# Mutating a minibinder against a DUF4440 protein

Target, a DUF4440 domain-containing protein from Microbacterium testaceum: MDTEAAWAAERALLRPDVRHDETALRTLLAPDFREFGQSGRAYDRNQMIAALLVSPGEDVPIHLSEQTTLPLGPDTVLLTYLLSHDGRLSRRSSVWRCADGEPRLVFHQGTSVGG

Starting design, a 65-residue minibinder: MTKEEKAIKELEEVDPKFAKDLIFFFKAAKKNKDLVTEEIVKERLEEIGDDHGFKTYEIIKKYLQ

Predicted structure:
């Protein structure tokens, strides 16, 4: 299990240039990807890619803290962290599958921390 | 004026404070029309605001092609 590759992929998904690049997103998101957004809306891979591609993005400061890495199996890892983005805090969880050395995001969920 | 130039002018009139975001949305939806469905357009425009979402959607329908 290459947990450093999973963290690098997680950080890449936070970059505006990656979030607006369909090819990069299809490389990083698994075909069976699902996300529950902070608003409670559920997304599959195509819905998430479409939503990211059309959302205006700004290069604003981000900071990750409280990172935890939990192996769930021989090729699967759970990442959790606290994200500070544009003065807003959220707790994030991501499940990465790293079969054949290529990390693919299977699940993501963000929960707002009250502010 | 081209269709794109007309669309940009109309989007600027929806709300000058958010014009850059609306123009970005229009250009991105145009570029990715095979993936960006009507449902996704409506959902993302709700985040911009109900007042601006409907007007922006009508402009996108009129000039997207």

The target's site centres on a helical stretch from Asn46 to Val54 and the following loop, with Ser55, Pro56 and Glu58. Helical His20, Glu22 and Arg26 and strand residues Arg41 and Tyr43 complete it. All structures and binding effects here are computed, not measured.

Each design is compared with the current lead, initially the starting design. Mutations always refer to the binder.

## 1. F25V and A28E

Q: Claim: the F25V, A28E variant is a better predicted binder than the current lead. Agree or disagree?

A: Disagree; it is predicted to bind worse. Phe25 and Ala28, in the binder's second helix, both rest against target Val54, and the variant cannot be placed reliably. Shrinking one nonpolar neighbour of that valine and charging the other may both be costly.

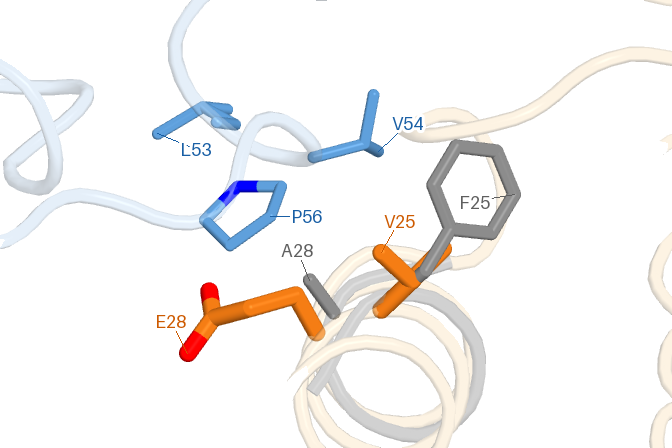
F25V and A28E overlaid on the earlier pose near Leu53, Val54 and Pro56, with old side chains gray, new ones orange and target residues blue. Each close-up shows one of several predicted models, with close polar atoms joined by dashes; the description keeps to bonds found in a majority of the models.

## 2. F24W and L35A

Q: What happens to predicted affinity when F24W and L35A are introduced?

A: It falls sharply, and the pose becomes uncertain. Binder Phe24, in helix 2, fits against target His20, Val54, Ser55 and Pro56, while loop residue Leu35 covers target Asn46, Ile49 and Ala50. Tryptophan may crowd the first patch, and alanine may leave the second exposed.

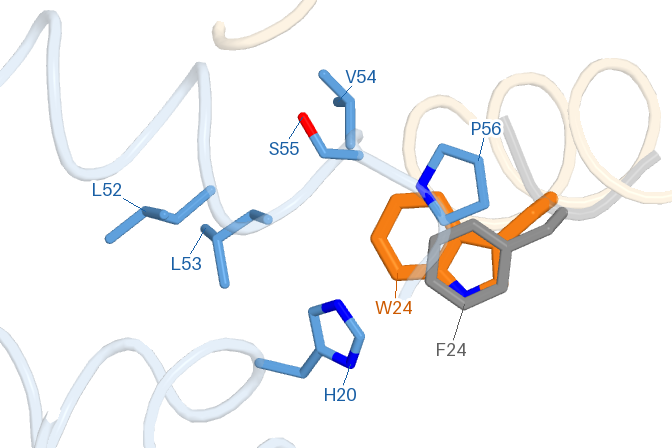
F24W overlaid on the earlier pose near target His20 and Leu52 through Pro56.

## 3. V36I

Q: If V36I were the only difference from the current lead, would predicted binding remain the same?

A: No, it would decrease greatly. Val36, in the binder's loop, sits against target Ala50 and Val54, whereas isoleucine yields no dependable pose. Both residues are nonpolar and branched, so the extra carbon is the likely difficulty.

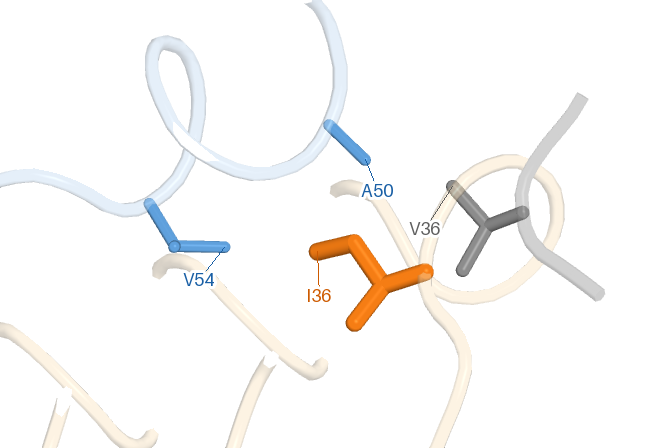
V36I beside target Ala50 and Val54.

## 4. F25L

Q: Can you tell me how modelled binding shifts, if at all, with F25L?

A: It shifts far downward. Binder Phe25 touches target Val54, and with leucine the model cannot settle on a placement. Being hydrophobic is apparently not enough here; shape may matter too.

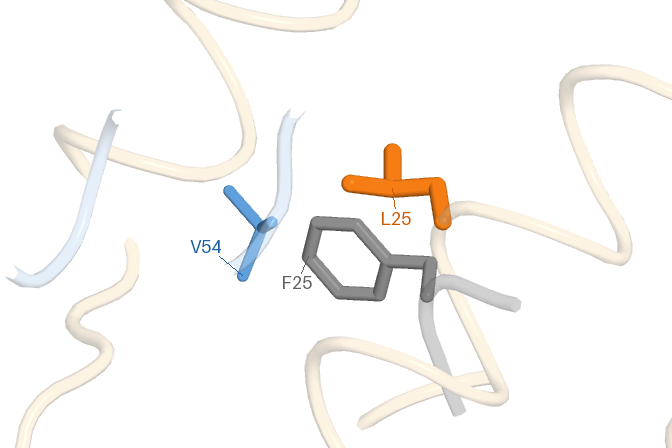
F25L beside target Val54.

## 5. E38L and R44M

Q: In which direction do E38L and R44M push predicted binding?

A: Steeply downward, leaving no trustworthy pose. In the binder's third helix, Glu38 has no lasting target contact, but Arg44 lies against target Ala51 and hydrogen-bonds to Ser55. Methionine cannot donate that bond, and Leu38 makes a probably exposed position greasy. Either could be responsible.

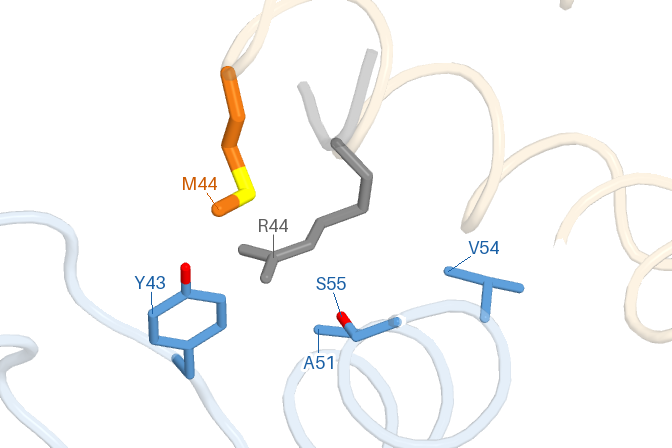
R44M overlaid on the earlier pose near target Tyr43, Ala51, Val54 and Ser55.

## 6. R44Q and E46A

Q: Is the target expected to be bound less tightly after R44Q and E46A?

A: No, more tightly, and this design becomes the current lead. Binder Gln44 gives up arginine's hydrogen bond to target Ser55, keeps Ala51 and gains Val54. Also in helix 3, Glu46 only grazes target Arg41, and Ala46 makes no persistent contact. A shorter, neutral residue at 44 may fit the surface better, though alanine's preference for helices could also contribute.

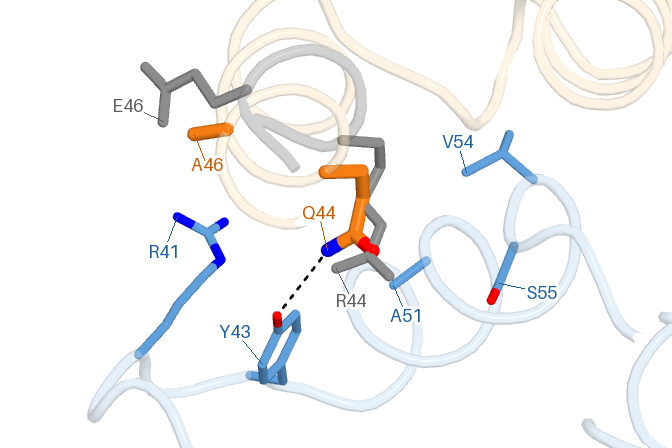
R44Q and E46A with target Arg41, Tyr43, Ala51, Val54 and Ser55.

## 7. V36I

Q: Claim: on the new lead, V36I gives a better predicted binder. Agree or disagree?

A: Disagree; it is predicted to bind far worse. Binder Ile36 keeps valine's contact with target Val54 but loses Ala50, and neighbouring Leu35 loses target Asn46. The larger side chain plausibly props the loop away from the target helix.

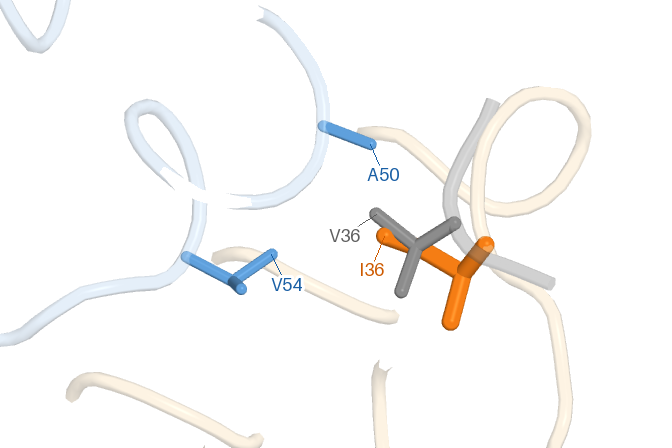
V36I next to target Ala50 and Val54.

## 8. D21E and E43W

Q: What happens to computed affinity when D21E and E43W are introduced?

A: It drops a long way, with no reliable pose. Binder Asp21, in helix 2, touches target Pro56 near the like-charged Glu58, and glutamate keeps that charge on a longer arm. Binder Glu43, in helix 3, forms a salt bridge with target Arg41 that tryptophan cannot make. Losing it is a plausible cause, but neither mutation is tested alone.

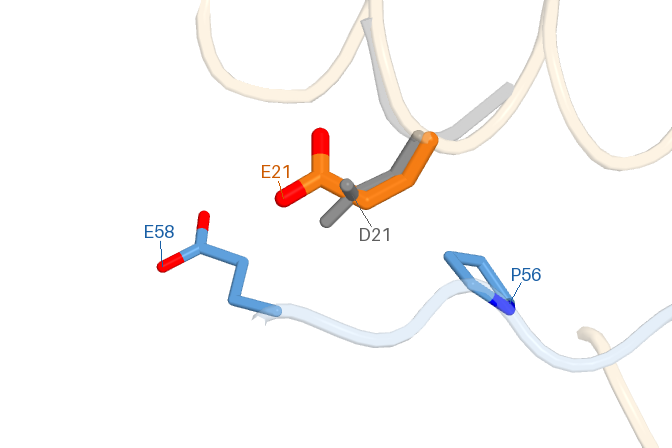
D21E overlaid on the earlier pose near target Pro56 and Glu58.

## 9. N32D and I40D

Q: If N32D and I40D were the only differences from the current lead, would predicted binding remain the same?

A: No, it would decrease substantially, and the placement becomes unclear. The binder's loop residue Asn32 meets target Leu53, while Ile40 in helix 3 rests on target Gln47 and Ala50. Both mutations bring a carboxylate to an uncharged surface, where shedding water is probably expensive.

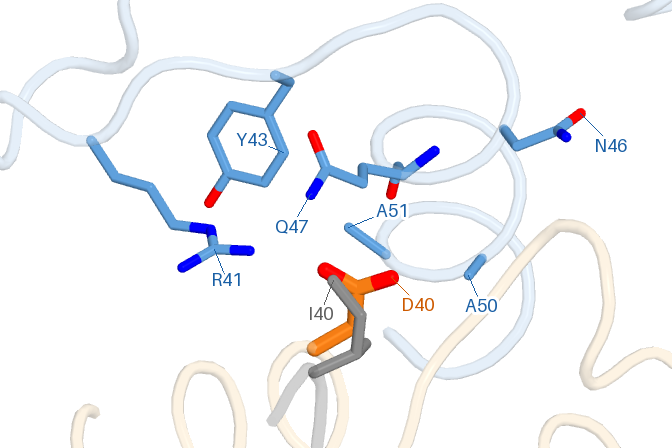
I40D overlaid on the earlier pose near target Arg41, Tyr43, Asn46, Gln47, Ala50 and Ala51.

## 10. F24Q and A28D

Q: How does modelled binding shift, if at all, with F24Q and A28D?

A: It shifts far downward. Binder Phe24 and Ala28 both lie against target Val54, with the ring also reaching His20, Ser55 and Pro56. The variant adopts a different pose in which neither Gln24 nor Asp28 stays in touch with the target. This suggests that the original arrangement depends on nonpolar cover for Val54.

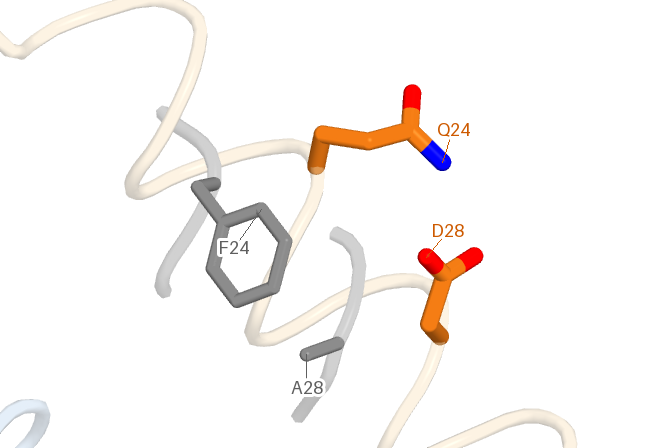
F24Q and A28D, with the old binder overlaid on the new pose and no target residue close enough to draw.

## 11. F54E

Q: In which direction does F54E push predicted binding?

A: Upward, so this design becomes the current lead. Binder position 54, in helix 4, has no sustained target contact as phenylalanine or glutamate, so contacts do not explain the gain. An effect on the binder's own fold or overall charge is possible.

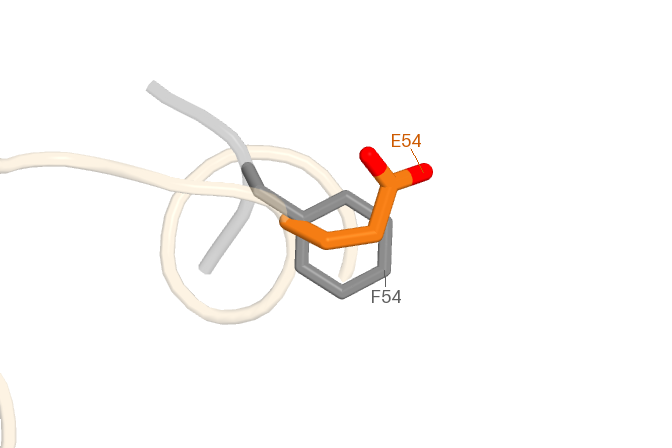
F54E, with no target residue close enough to draw.

## 12. F24W and L35K

Q: Is the target expected to be bound less tightly after F24W and L35K?

A: Yes, much less tightly, and no convincing pose emerges. Tryptophan again enlarges the binder's ring beside target His20 and Pro56. Lysine replaces the leucine over target Asn46, Ile49 and Ala50, where its positive charge seems a poor match.

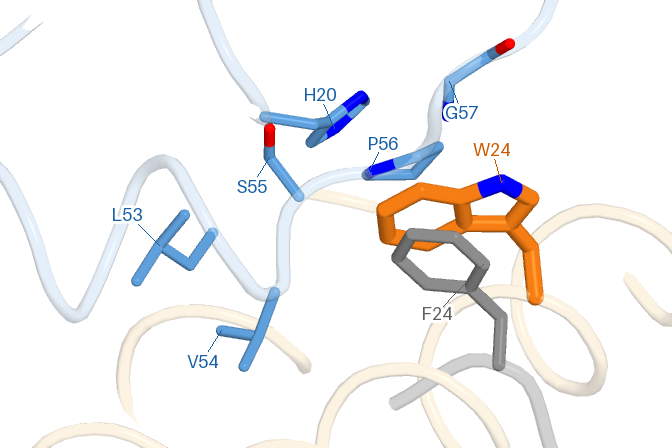
F24W beside target His20 and Leu53 through Gly57.

## 13. L35N and I48P

Q: Claim: the L35N, I48P variant is a better predicted binder than the current lead. Agree or disagree?

A: Disagree; it is predicted to bind far worse, with an unresolved pose. Asparagine puts a polar amide where binder Leu35 covers target Ile49 and Ala50. Binder Ile48, in helix 3, touches target Pro56 in the current lead. A proline there lacks the backbone NH a helix uses, so it could disturb both fold and contact.

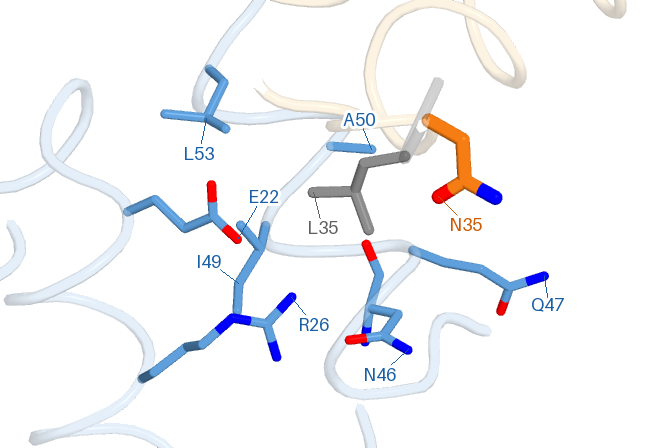
L35N overlaid on the earlier pose near target Glu22, Arg26, Asn46, Gln47, Ile49, Ala50 and Leu53.

## 14. F24W and L35D

Q: What happens to predicted affinity when F24W and L35D are introduced?

A: It falls steeply, and the model again finds no firm placement. Aspartate brings a short, charged side chain to the largely nonpolar patch under binder Leu35. Every replacement of that leucine fares badly, but each accompanies another mutation, here the bulkier ring at 24, so its own cost is unknown.

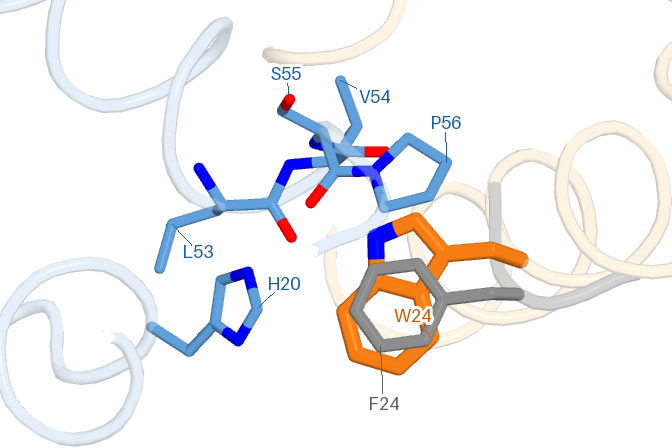
F24W overlaid on the earlier pose near target His20 and Leu53 through Pro56.

## 15. N32Y

Q: If N32Y were the only difference from the current lead, would predicted binding remain the same?

A: No, it would decrease. Binder Tyr32 touches target Leu53 just as asparagine does, while binder Ile48 loses target Pro56. In this background, the ring may nudge the binder enough to loosen the other end of the interface.

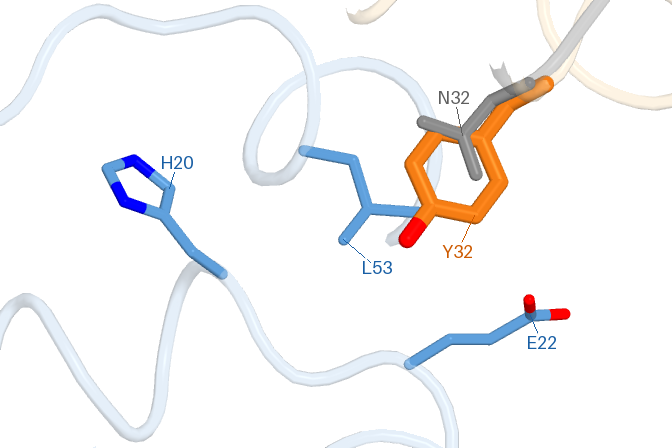
N32Y with target His20, Glu22 and Leu53.

## 16. F24G

Q: Can you tell me how computed binding shifts, if at all, with F24G?

A: It shifts far downward, and the pose is no longer well defined. Glycine removes the side chain that spans target His20, Val54, Ser55 and Pro56, and may also loosen helix 2. As a lone mutation, it is the clearest evidence that binder Phe24 matters.

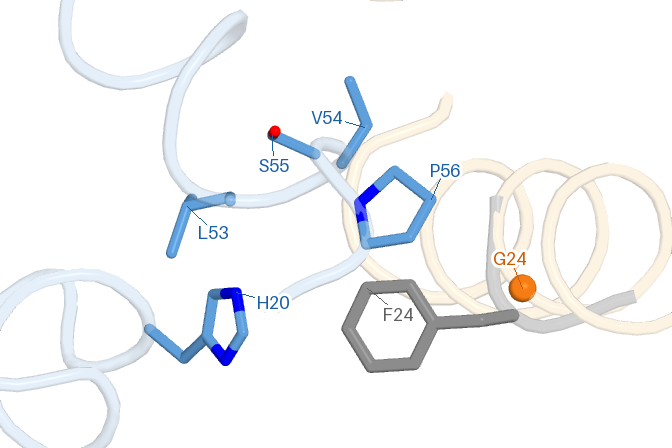
F24G overlaid on the earlier pose near target His20 and Leu53 through Pro56.

## 17. F24W and N32G

Q: In which direction do F24W and N32G push predicted binding?

A: Strongly downward, without a credible pose. Glycine removes the binder side chain that meets target Leu53 and makes the loop more flexible. Tryptophan at 24 fares badly even with Leu35 intact, which hints that it is too large, although it is never tested alone.

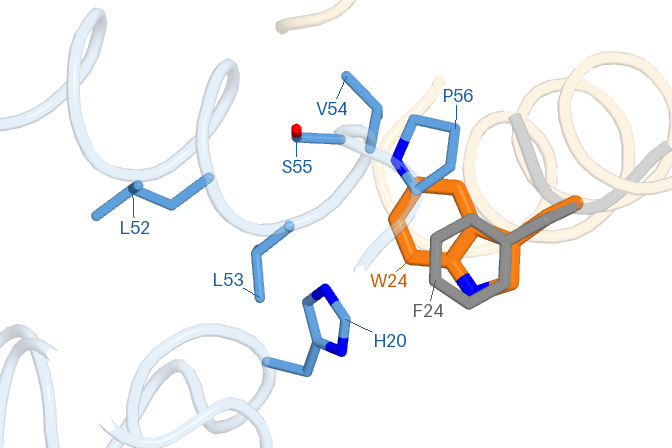
F24W overlaid on the earlier pose near target His20 and Leu52 through Pro56.

## 18. F25M and N32Y

Q: Is the target expected to be bound less tightly after F25M and N32Y?

A: No, more tightly, and this design becomes the current lead. Binder Tyr32 now reaches target Glu22 as well as Leu53, and Ile48 keeps its contact with target Pro56. Met25 only brushes target Val54 and Pro56, where phenylalanine rested on Val54.

Since N32Y alone is worse on the same lead, F25M makes the difference in this pairing. Flexible, unbranched methionine may let the tyrosine settle, but its effect without Tyr32 is untested.

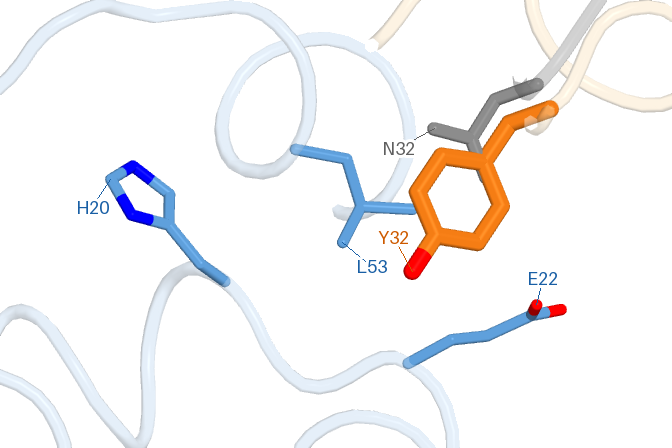
N32Y beside target His20, Glu22 and Leu53.

## The final design and what the target wants

The best design overall: MTKEEKAIKELEEVDPKFAKDLIFMFKAAKKYKDLVTEEIVKEQLAEIGDDHGEKTYEIIKKYLQ

It carries F25M, N32Y, R44Q, E46A and F54E. It is predicted to bind far better than the starting design, and its interface is modelled with confidence.

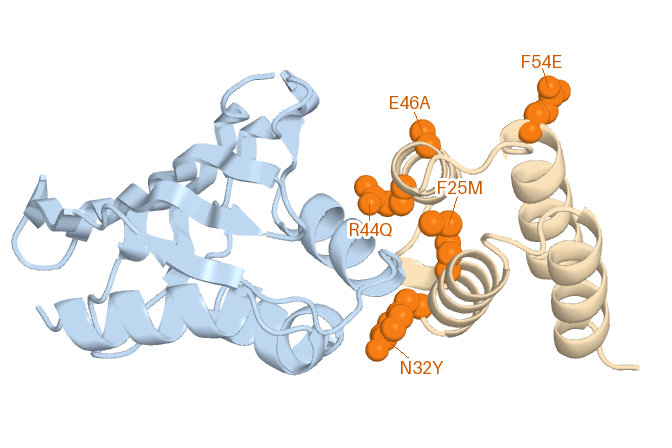
The final complex, with the target pale blue, the binder pale orange and side chains that differ from the start as orange spheres.

The predictions favor closely fitted nonpolar side chains around target Ala50, Val54 and Pro56. On the binder, the best-supported choices are phenylalanine at 24 and valine at 36, where even isoleucine appears too large. Paired mutations also point, less firmly, to a small Ala28, hydrophobic Leu35, Ile40 and Ile48, and an acidic Glu43 facing target Arg41.

Around that core, the predictions favor neutral Gln44 together with Ala46, Tyr32 when accompanied by Met25, and glutamate at binder position 54, away from the interface. They disfavor shrinking or enlarging Phe24, valine or leucine at 25, proline within helix 3, and new charges against the target's nonpolar surface.